The surface this binder covers on its target, a HicB family antitoxin from Paenibacillaceae, spans a helix bearing hydrophobic and charged side chains, the neighboring strands, and the loops beside them.

Target sequence: MNEPIKDLEYYMNLPYTTSIQKVENDAAPYFFAKIEELPGCHTDGRTQIEALQELEEIKRDYLEIKLEAGVEIPEPNDLPSGKLLLRLPKSLHKQILQDAQKESTSVNQLIVYRLARQTGYEEAVHNAD

The binder is a helical miniprotein of 63 residues that meets this surface with its first and third helices.

Starting sequence: ESLRSKFLRFLQRRLARLKRRNPAAYNEVSPLYNAFIASPDDSDIRFYARFYFFDLLEEALAR

Predicted complex (target, then binder):
Amino acid sequence: MNEPIKDLEYYMNLPYTTSIQKVENDAAPYFFAKIEELPGCHTDGRTQIEALQELEEIKRDYLEIKLEAGVEIPEPNDLPSGKLLLRLPKSLHKQILQDAQKESTSVNQLIVYRLARQTGYEEAVHNAD
Amino acid sequence: ESLRSKFLRFLQRRLARLKRRNPAAYNEVSPLYNAFIASPDDSDIRFYARFYFFDLLEEALAR
């Protein structure tokens, strides 16, 4: 008994998002492959197949190291924290402060509202029907 | 194989790639790697993971 609930095979079987892209520049072209939800879990190869095969090995090593180190491993269905740091041009920052004052709202609420409107964000509960 | 040995081999593969792709970023992070290999009695993977070295190296590689 005593199989770990979240061992290496648990994470290897999660539906992580794999992306791959061809990189062309002055040097010979190559393929860059990564796991979107695992920061820094990426590699490259001369062909798509080579890059994806290398990525599988990198992913296994990445997960094994983090598991043995006892650090948190992101899962593909985790929601982000909702916190981020914005760096704004000074003039935009001033404009947002002025707008928030005119609309009698917090800067945070104003930014969230404008981002939601522009991206089309809707809470599923309110828009399920 | 020990956790330190696995971590060192993983880092070496990624540092070699970083040196080819982004030498400036390589120069930025290689002192941390050199400190790690030069201090075997102080090498504690949980220590490095706690101070974001694992993620810091990966962030530099993404540049």
């Amino acid at each position: 008994m005593n199989e770990p609930i979240k061992d290496l095979e648990y994470y290897m079987n999660l539906p992580y998002t794999t992306s791959i892209q061809k990189v062309e520049n002055d040097a010979a072209p190559y393929f860059f492959a990564k796991i979107e939800e695992l920061p820094g879990c990426h590699t490259d190869g001369r062909t798509q197949i080579e890059a994806l095969q290398e990525l599988e090995e990198i992913k296994r090593d990445y997960l094994e190291i983090k598991l043995e180190a006892g650090v948190e491993i992101p899962e593909p269905n985790d929601l982000p924290s909702g916190k981020l740091l914005l760096r704004l041009p000074k003039s935009l920052h001033k404009q947002i402060l002025q707008d928030a004052q005119k609309e009698s709202t917090s800067v945070n609420q104003l930014i969230v509202y404008r981002l939601a409107r522009q991206t089309g964000y809707e809470e599923a509960v309110h828009n399920a029907d | 194989e020990s956790l330190r040995s696995k971590f060192l081999r993983f880092l070496q593969r990624r540092l070699a790639r970083l040196k080819r792709r982004n030498p400036a970023a390589y120069n930025e992070v290689s002192p941390l790697y050199n400190a790690f290999i030069a201090s075997p009695d102080d090498s504690d993977i949980r220590f490095y993971a706690r101070f974001y070295f694992f993620d810091l190296l990966e962030e530099a590689l993404a540049r």

All structures and binding effects here are computed, not measured, and may be mistaken. Each mutant makes one or two swaps in the reference, the best binder so far, which changes only when predicted binding improves.

What happens with Phe7Val + Arg17Asn in the first helix? Phe7 rests on target Ile65, while Arg17 engages target His42, Thr43 and Asp44.

Result: Predicted binding is unchanged, and neither swap is kept. Val7 still reaches Ile65, and Asn17 hydrogen-bonds to Thr43, perhaps offsetting the loss of arginine's contacts.

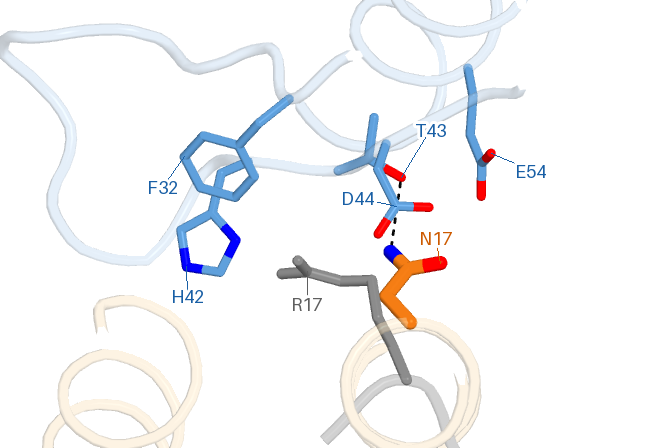
Arg17Asn near target His42, Thr43 and Asp44, with the old side chain gray, the new one orange and target residues blue. Throughout, dashed lines are the polar contacts of just the one model drawn; the text counts only contacts that most of the models share.

Binder Arg14 hydrogen-bonds to the backbone of target Gly40 and His42, and to the histidine's side chain. What does Arg14Gln do?

Result: The swap is predicted to boost binding and enters the reference. Gln14 keeps just the backbone bonds, and binder Glu58 gains contact with target Pro39. A shorter, neutral amide may satisfy this backbone more easily than arginine.

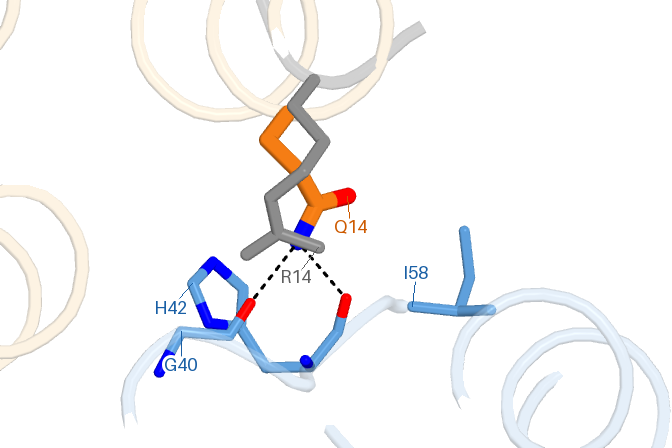
Arg14Gln beside target Gly40, His42 and Ile58.

How does Gln14Ala fare, putting a methyl group in place of the side chain bonded to target Gly40 and His42?

Result: Predicted binding is reduced, so glutamine stays. Ala14 only grazes His42, and its inability to make those hydrogen bonds is the likely cost.

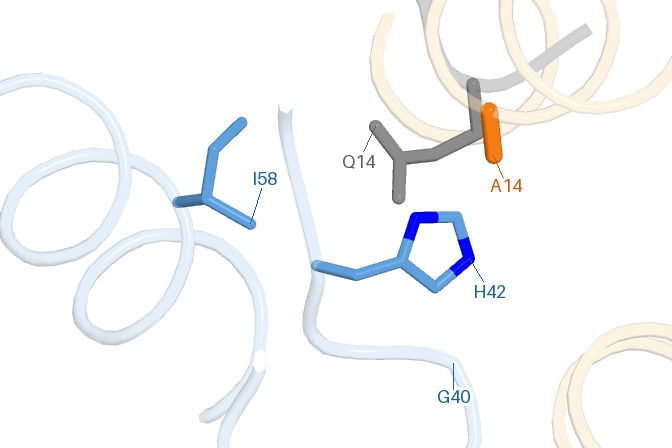
Gln14Ala with target Gly40, His42 and Ile58.

In the binder's third helix, Phe54 lies against target Tyr62 and Lys66. What follows from Phe54Leu?

Result: This is computed to be unfavorable. Leu54 holds Tyr62 but loses Lys66, suggesting that the broader ring is needed to span both.

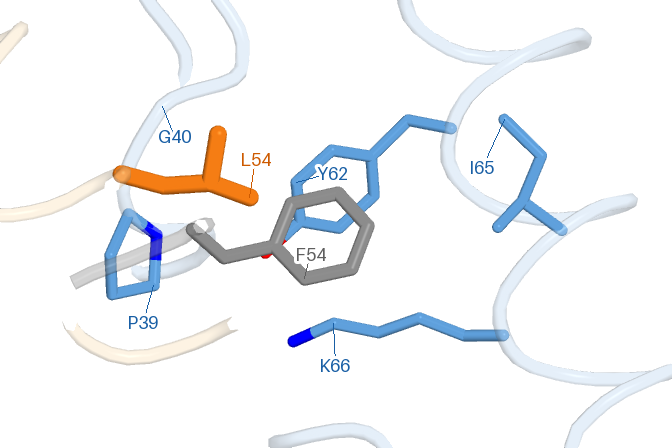
Phe54Leu near target Tyr62, Ile65 and Lys66.

On the same helix, Arg50 touches target Val71. Does Arg50Lys matter?

Result: It is predicted to be harmless but is not adopted. Lys50 also touches Val71, so either long, positive side chain seems to serve.

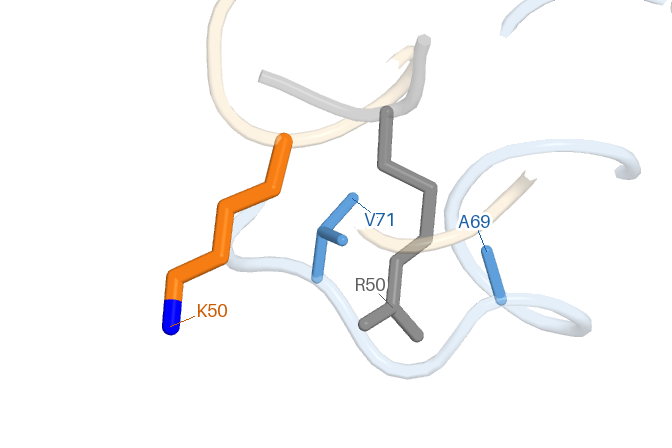
Arg50Lys beside target Ala69 and Val71.

What about Gln14Arg + Leu57Met? Gln14 bonds to the backbone of target Gly40 and His42, two residues that Leu57 only brushes.

Result: This mutant is less likely to bind, by the model. Arg14 bonds to His42 but misses Gly40, and Met57 finds no lasting contact. That fits the earlier preference for glutamine, though either swap could contribute.

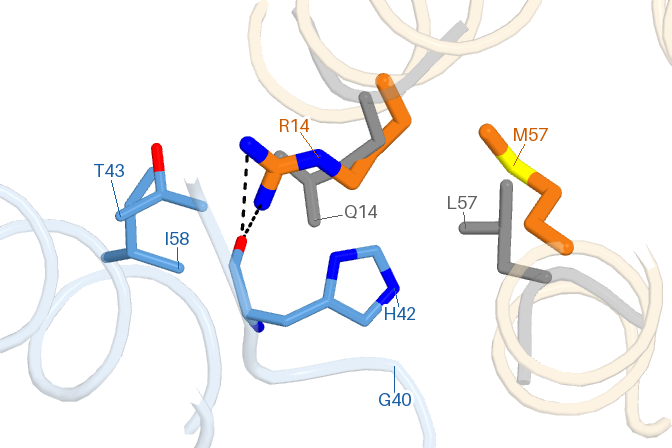
Gln14Arg + Leu57Met with target Gly40, His42 and Thr43.

Binder Phe10, in the first helix, sits against Ile58, Tyr62 and Ile65 of the target helix. What is the effect of Phe10Glu?

Result: Predicted binding is sharply reduced. The binder cannot be placed reliably, so new contacts are unknown, but burying a charge in this hydrophobic patch is probably costly.

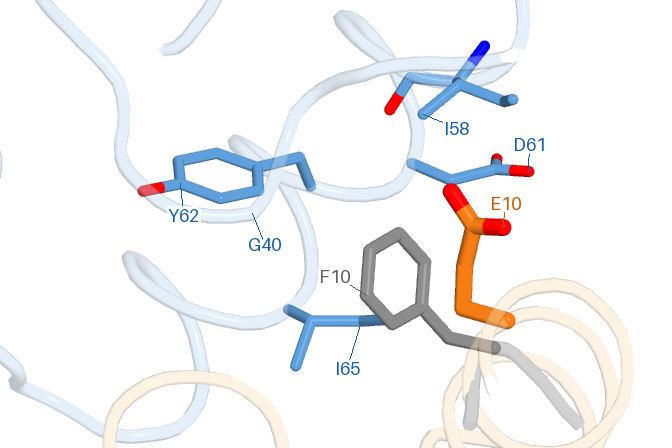
Phe10Glu among target Ile58, Tyr62 and Ile65.

And Phe10Ile, which replaces the ring on those same three target residues with a branched hydrocarbon?

Result: This too is predicted to diminish binding greatly, again leaving the binder's placement uncertain. Hydrophobicity alone appears insufficient, and the ring's size and flat shape probably matter.

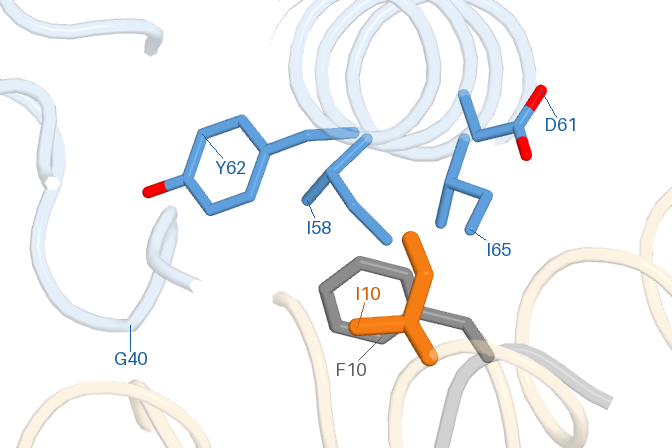
Phe10Ile among target Ile58, Tyr62 and Ile65.

Asp55, in the binder's third helix, skims target Pro39. What comes of lengthening it with Asp55Glu?

Result: The swap is computed to be neutral and is left behind. Glu55 settles against Pro39 and binder Phe51 meets target Ala69, but binder Arg50 leaves target Val71, so gains and losses may cancel.

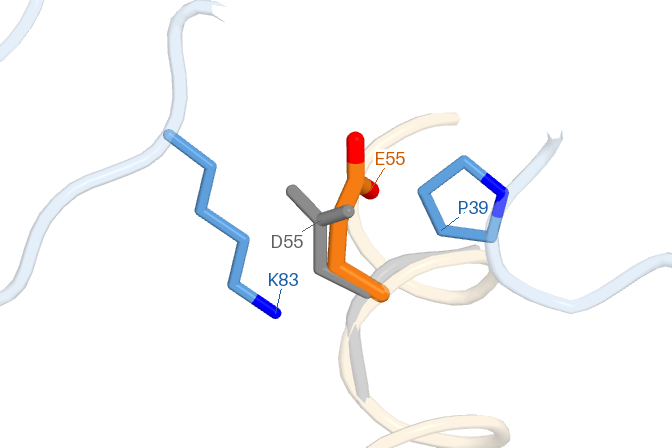
Asp55Glu near target Pro39 and Lys83, with the old binder overlaid on the new pose.

Late in the binder's first helix, Arg21 leans on target Tyr30 and forms a salt bridge with target Asp44. How does Arg21Trp compare?

Result: Predicted binding is about the same, and the reference stands. Trp21 lies on target Phe32 and Lys34, while binder Glu58 loses its bonds to target Lys34 and Gly40, apparently an even trade.

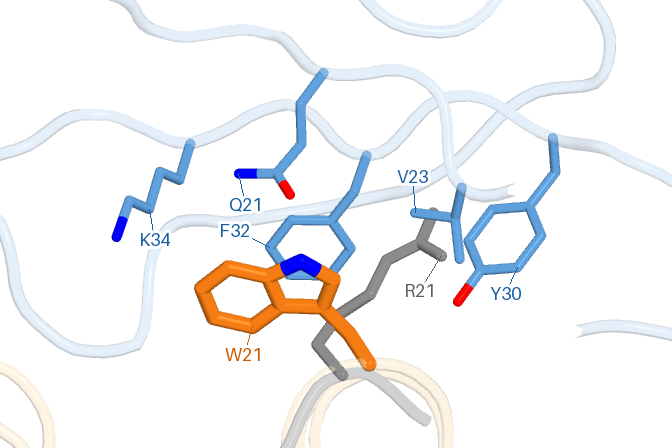
Arg21Trp near target Tyr30, Phe32 and Lys34, with the old binder overlaid on the new pose.

What does Arg21Lys + Leu61Ala do, given that Arg21 contacts target Tyr30 and Asp44, and third-helix Leu61 contacts target Phe32?

Result: The pair is predicted to be helpful, and both swaps carry forward. Lys21 keeps Tyr30 without the salt bridge, Ala61 meets target His42, and binder Arg46 bonds to the backbone of target Ala69. Smaller side chains may let the binder seat better, but neither swap can be credited alone.

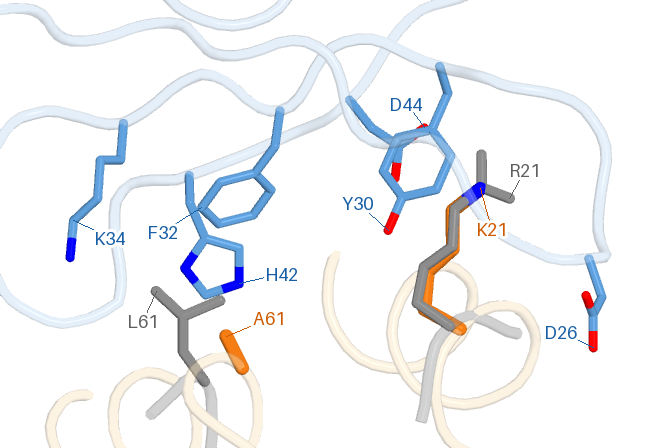
Arg21Lys + Leu61Ala with target Tyr30, Phe32, His42 and Asp44.

Binder Gln14 bonds to target Gly40 and His42, and binder Phe54 covers target Tyr62 and Lys66. Where does Gln14Leu + Phe54Tyr lead?

Result: By the model, this mutant is far less likely to bind. Leu14 hardly reaches Gly40 and His42, and Tyr54 only grazes Lys66. Leucine's side chain cannot hydrogen-bond and the added hydroxyl may fit poorly, but their effects are not separated.

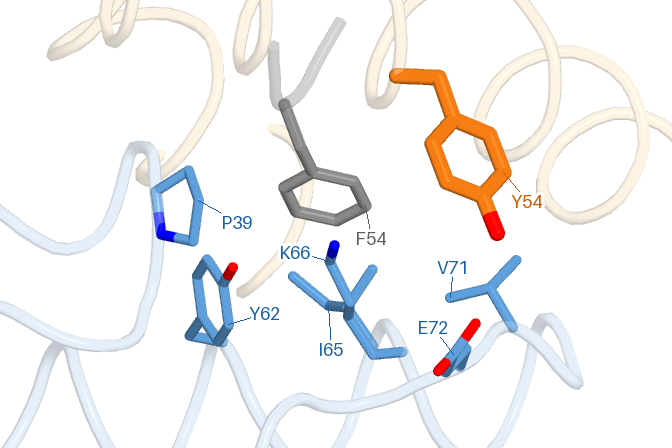
Phe54Tyr near target Tyr62, Ile65 and Lys66.

What if the first helix takes Leu3Glu + Arg9Glu? Leu3 nestles against target Ile65, Glu68 and Ala69, and Arg9 forms a salt bridge with target Asp61.

Result: The combination is computed to be strongly unfavorable. Glu3 retains only Glu68, and Glu9 has no stable partner. Lost packing and repulsion from the acidic target helix are both plausible causes.

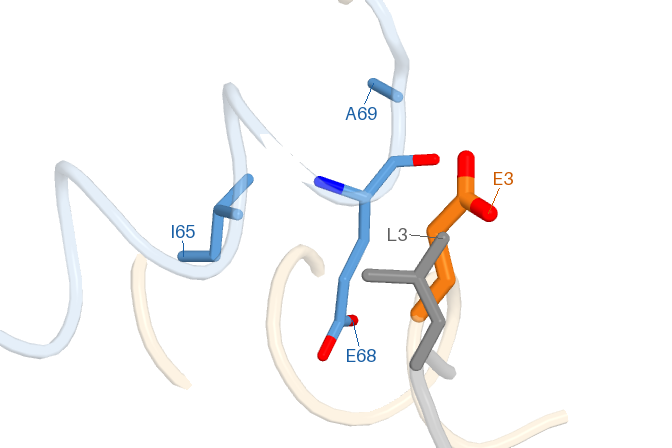
Leu3Glu beside target Ile65, Glu68 and Ala69.

Binder Arg17 now hydrogen-bonds to target Thr43 and lies along it and Asp44. How does Arg17Val turn out?

Result: Predicted binding is improved, making this mutant the reference. Val17 sits on target Phe32, Thr43 and Asp44, and binder Arg20 gains a backbone hydrogen bond with target Tyr30. Compact, nonpolar packing seems to suit these strands.

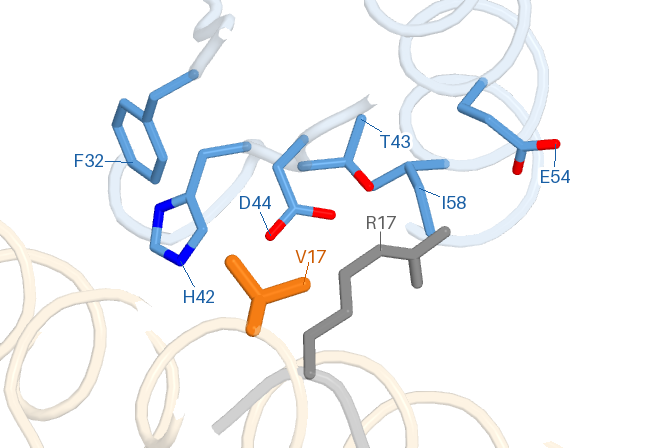
Arg17Val with target Phe32, Thr43 and Asp44.

In the binder's third helix, Arg50 touches target Val71, while Glu59 has no regular target partner. What does Arg50His + Glu59Ile bring?

Result: The pair is predicted to diminish binding and is dropped. Neither new residue holds a target contact. Histidine may be too short to reach Val71 as arginine and lysine do, though Ile59 could also contribute.

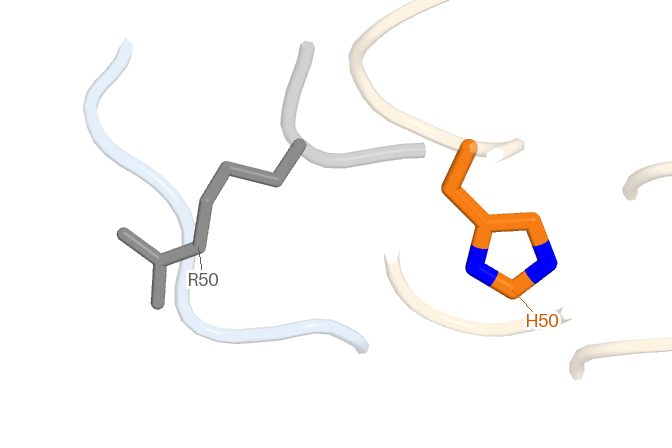
Arg50His, with the old binder overlaid on the new pose and no target residue near enough to draw.

Binder Lys21 now rests on target Val23 and Phe32. What happens with Lys21Pro?

Result: Predicted binding is greatly reduced. Pro21 keeps Phe32 but loses Val23, and binder Arg20 loses its backbone hydrogen bond with target Tyr30. Since arginine, tryptophan and lysine are all tolerated here, proline probably distorts the helix.

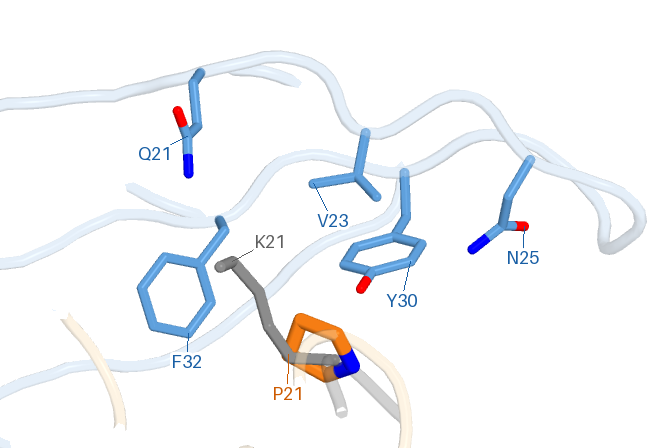
Lys21Pro near target Val23, Tyr30 and Phe32.

The best design overall is Arg14Gln + Arg17Val + Arg21Lys + Leu61Ala, whose predicted binding is greatly improved over the start, with a confidently modelled interface.

Final sequence: ESLRSKFLRFLQRQLAVLKRKNPAAYNEVSPLYNAFIASPDDSDIRFYARFYFFDLLEEAAAR

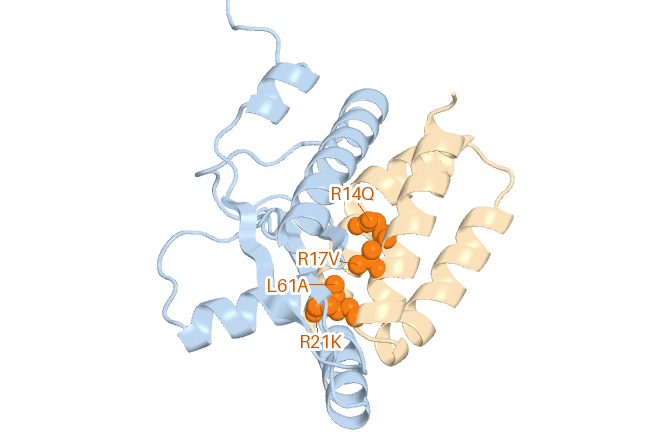
The final complex, with the target pale blue, the binder pale orange and side chains that differ from the start as orange spheres.

Against the target helix, the predictions favor phenylalanine at binder positions 10 and 54, covering target Tyr62, Ile65 and Lys66, with binder Leu3 and Phe7 extending the hydrophobic patch. Around it, binder Lys6 and Arg13 pair with target Glu68 and Asp61. Toward the strands, they favor glutamine at binder position 14 for the backbone of target Gly40 and His42, and a compact valine at 17. Lysine at binder position 21 and alanine at 61 are favored as a pair, and position 50 accepts arginine or lysine.

The predictions argue against replacing binder Phe10 or Phe54 with smaller aliphatic residues, removing the hydrogen bonds at position 14, putting proline at 21, or adding acidic side chains opposite the target helix.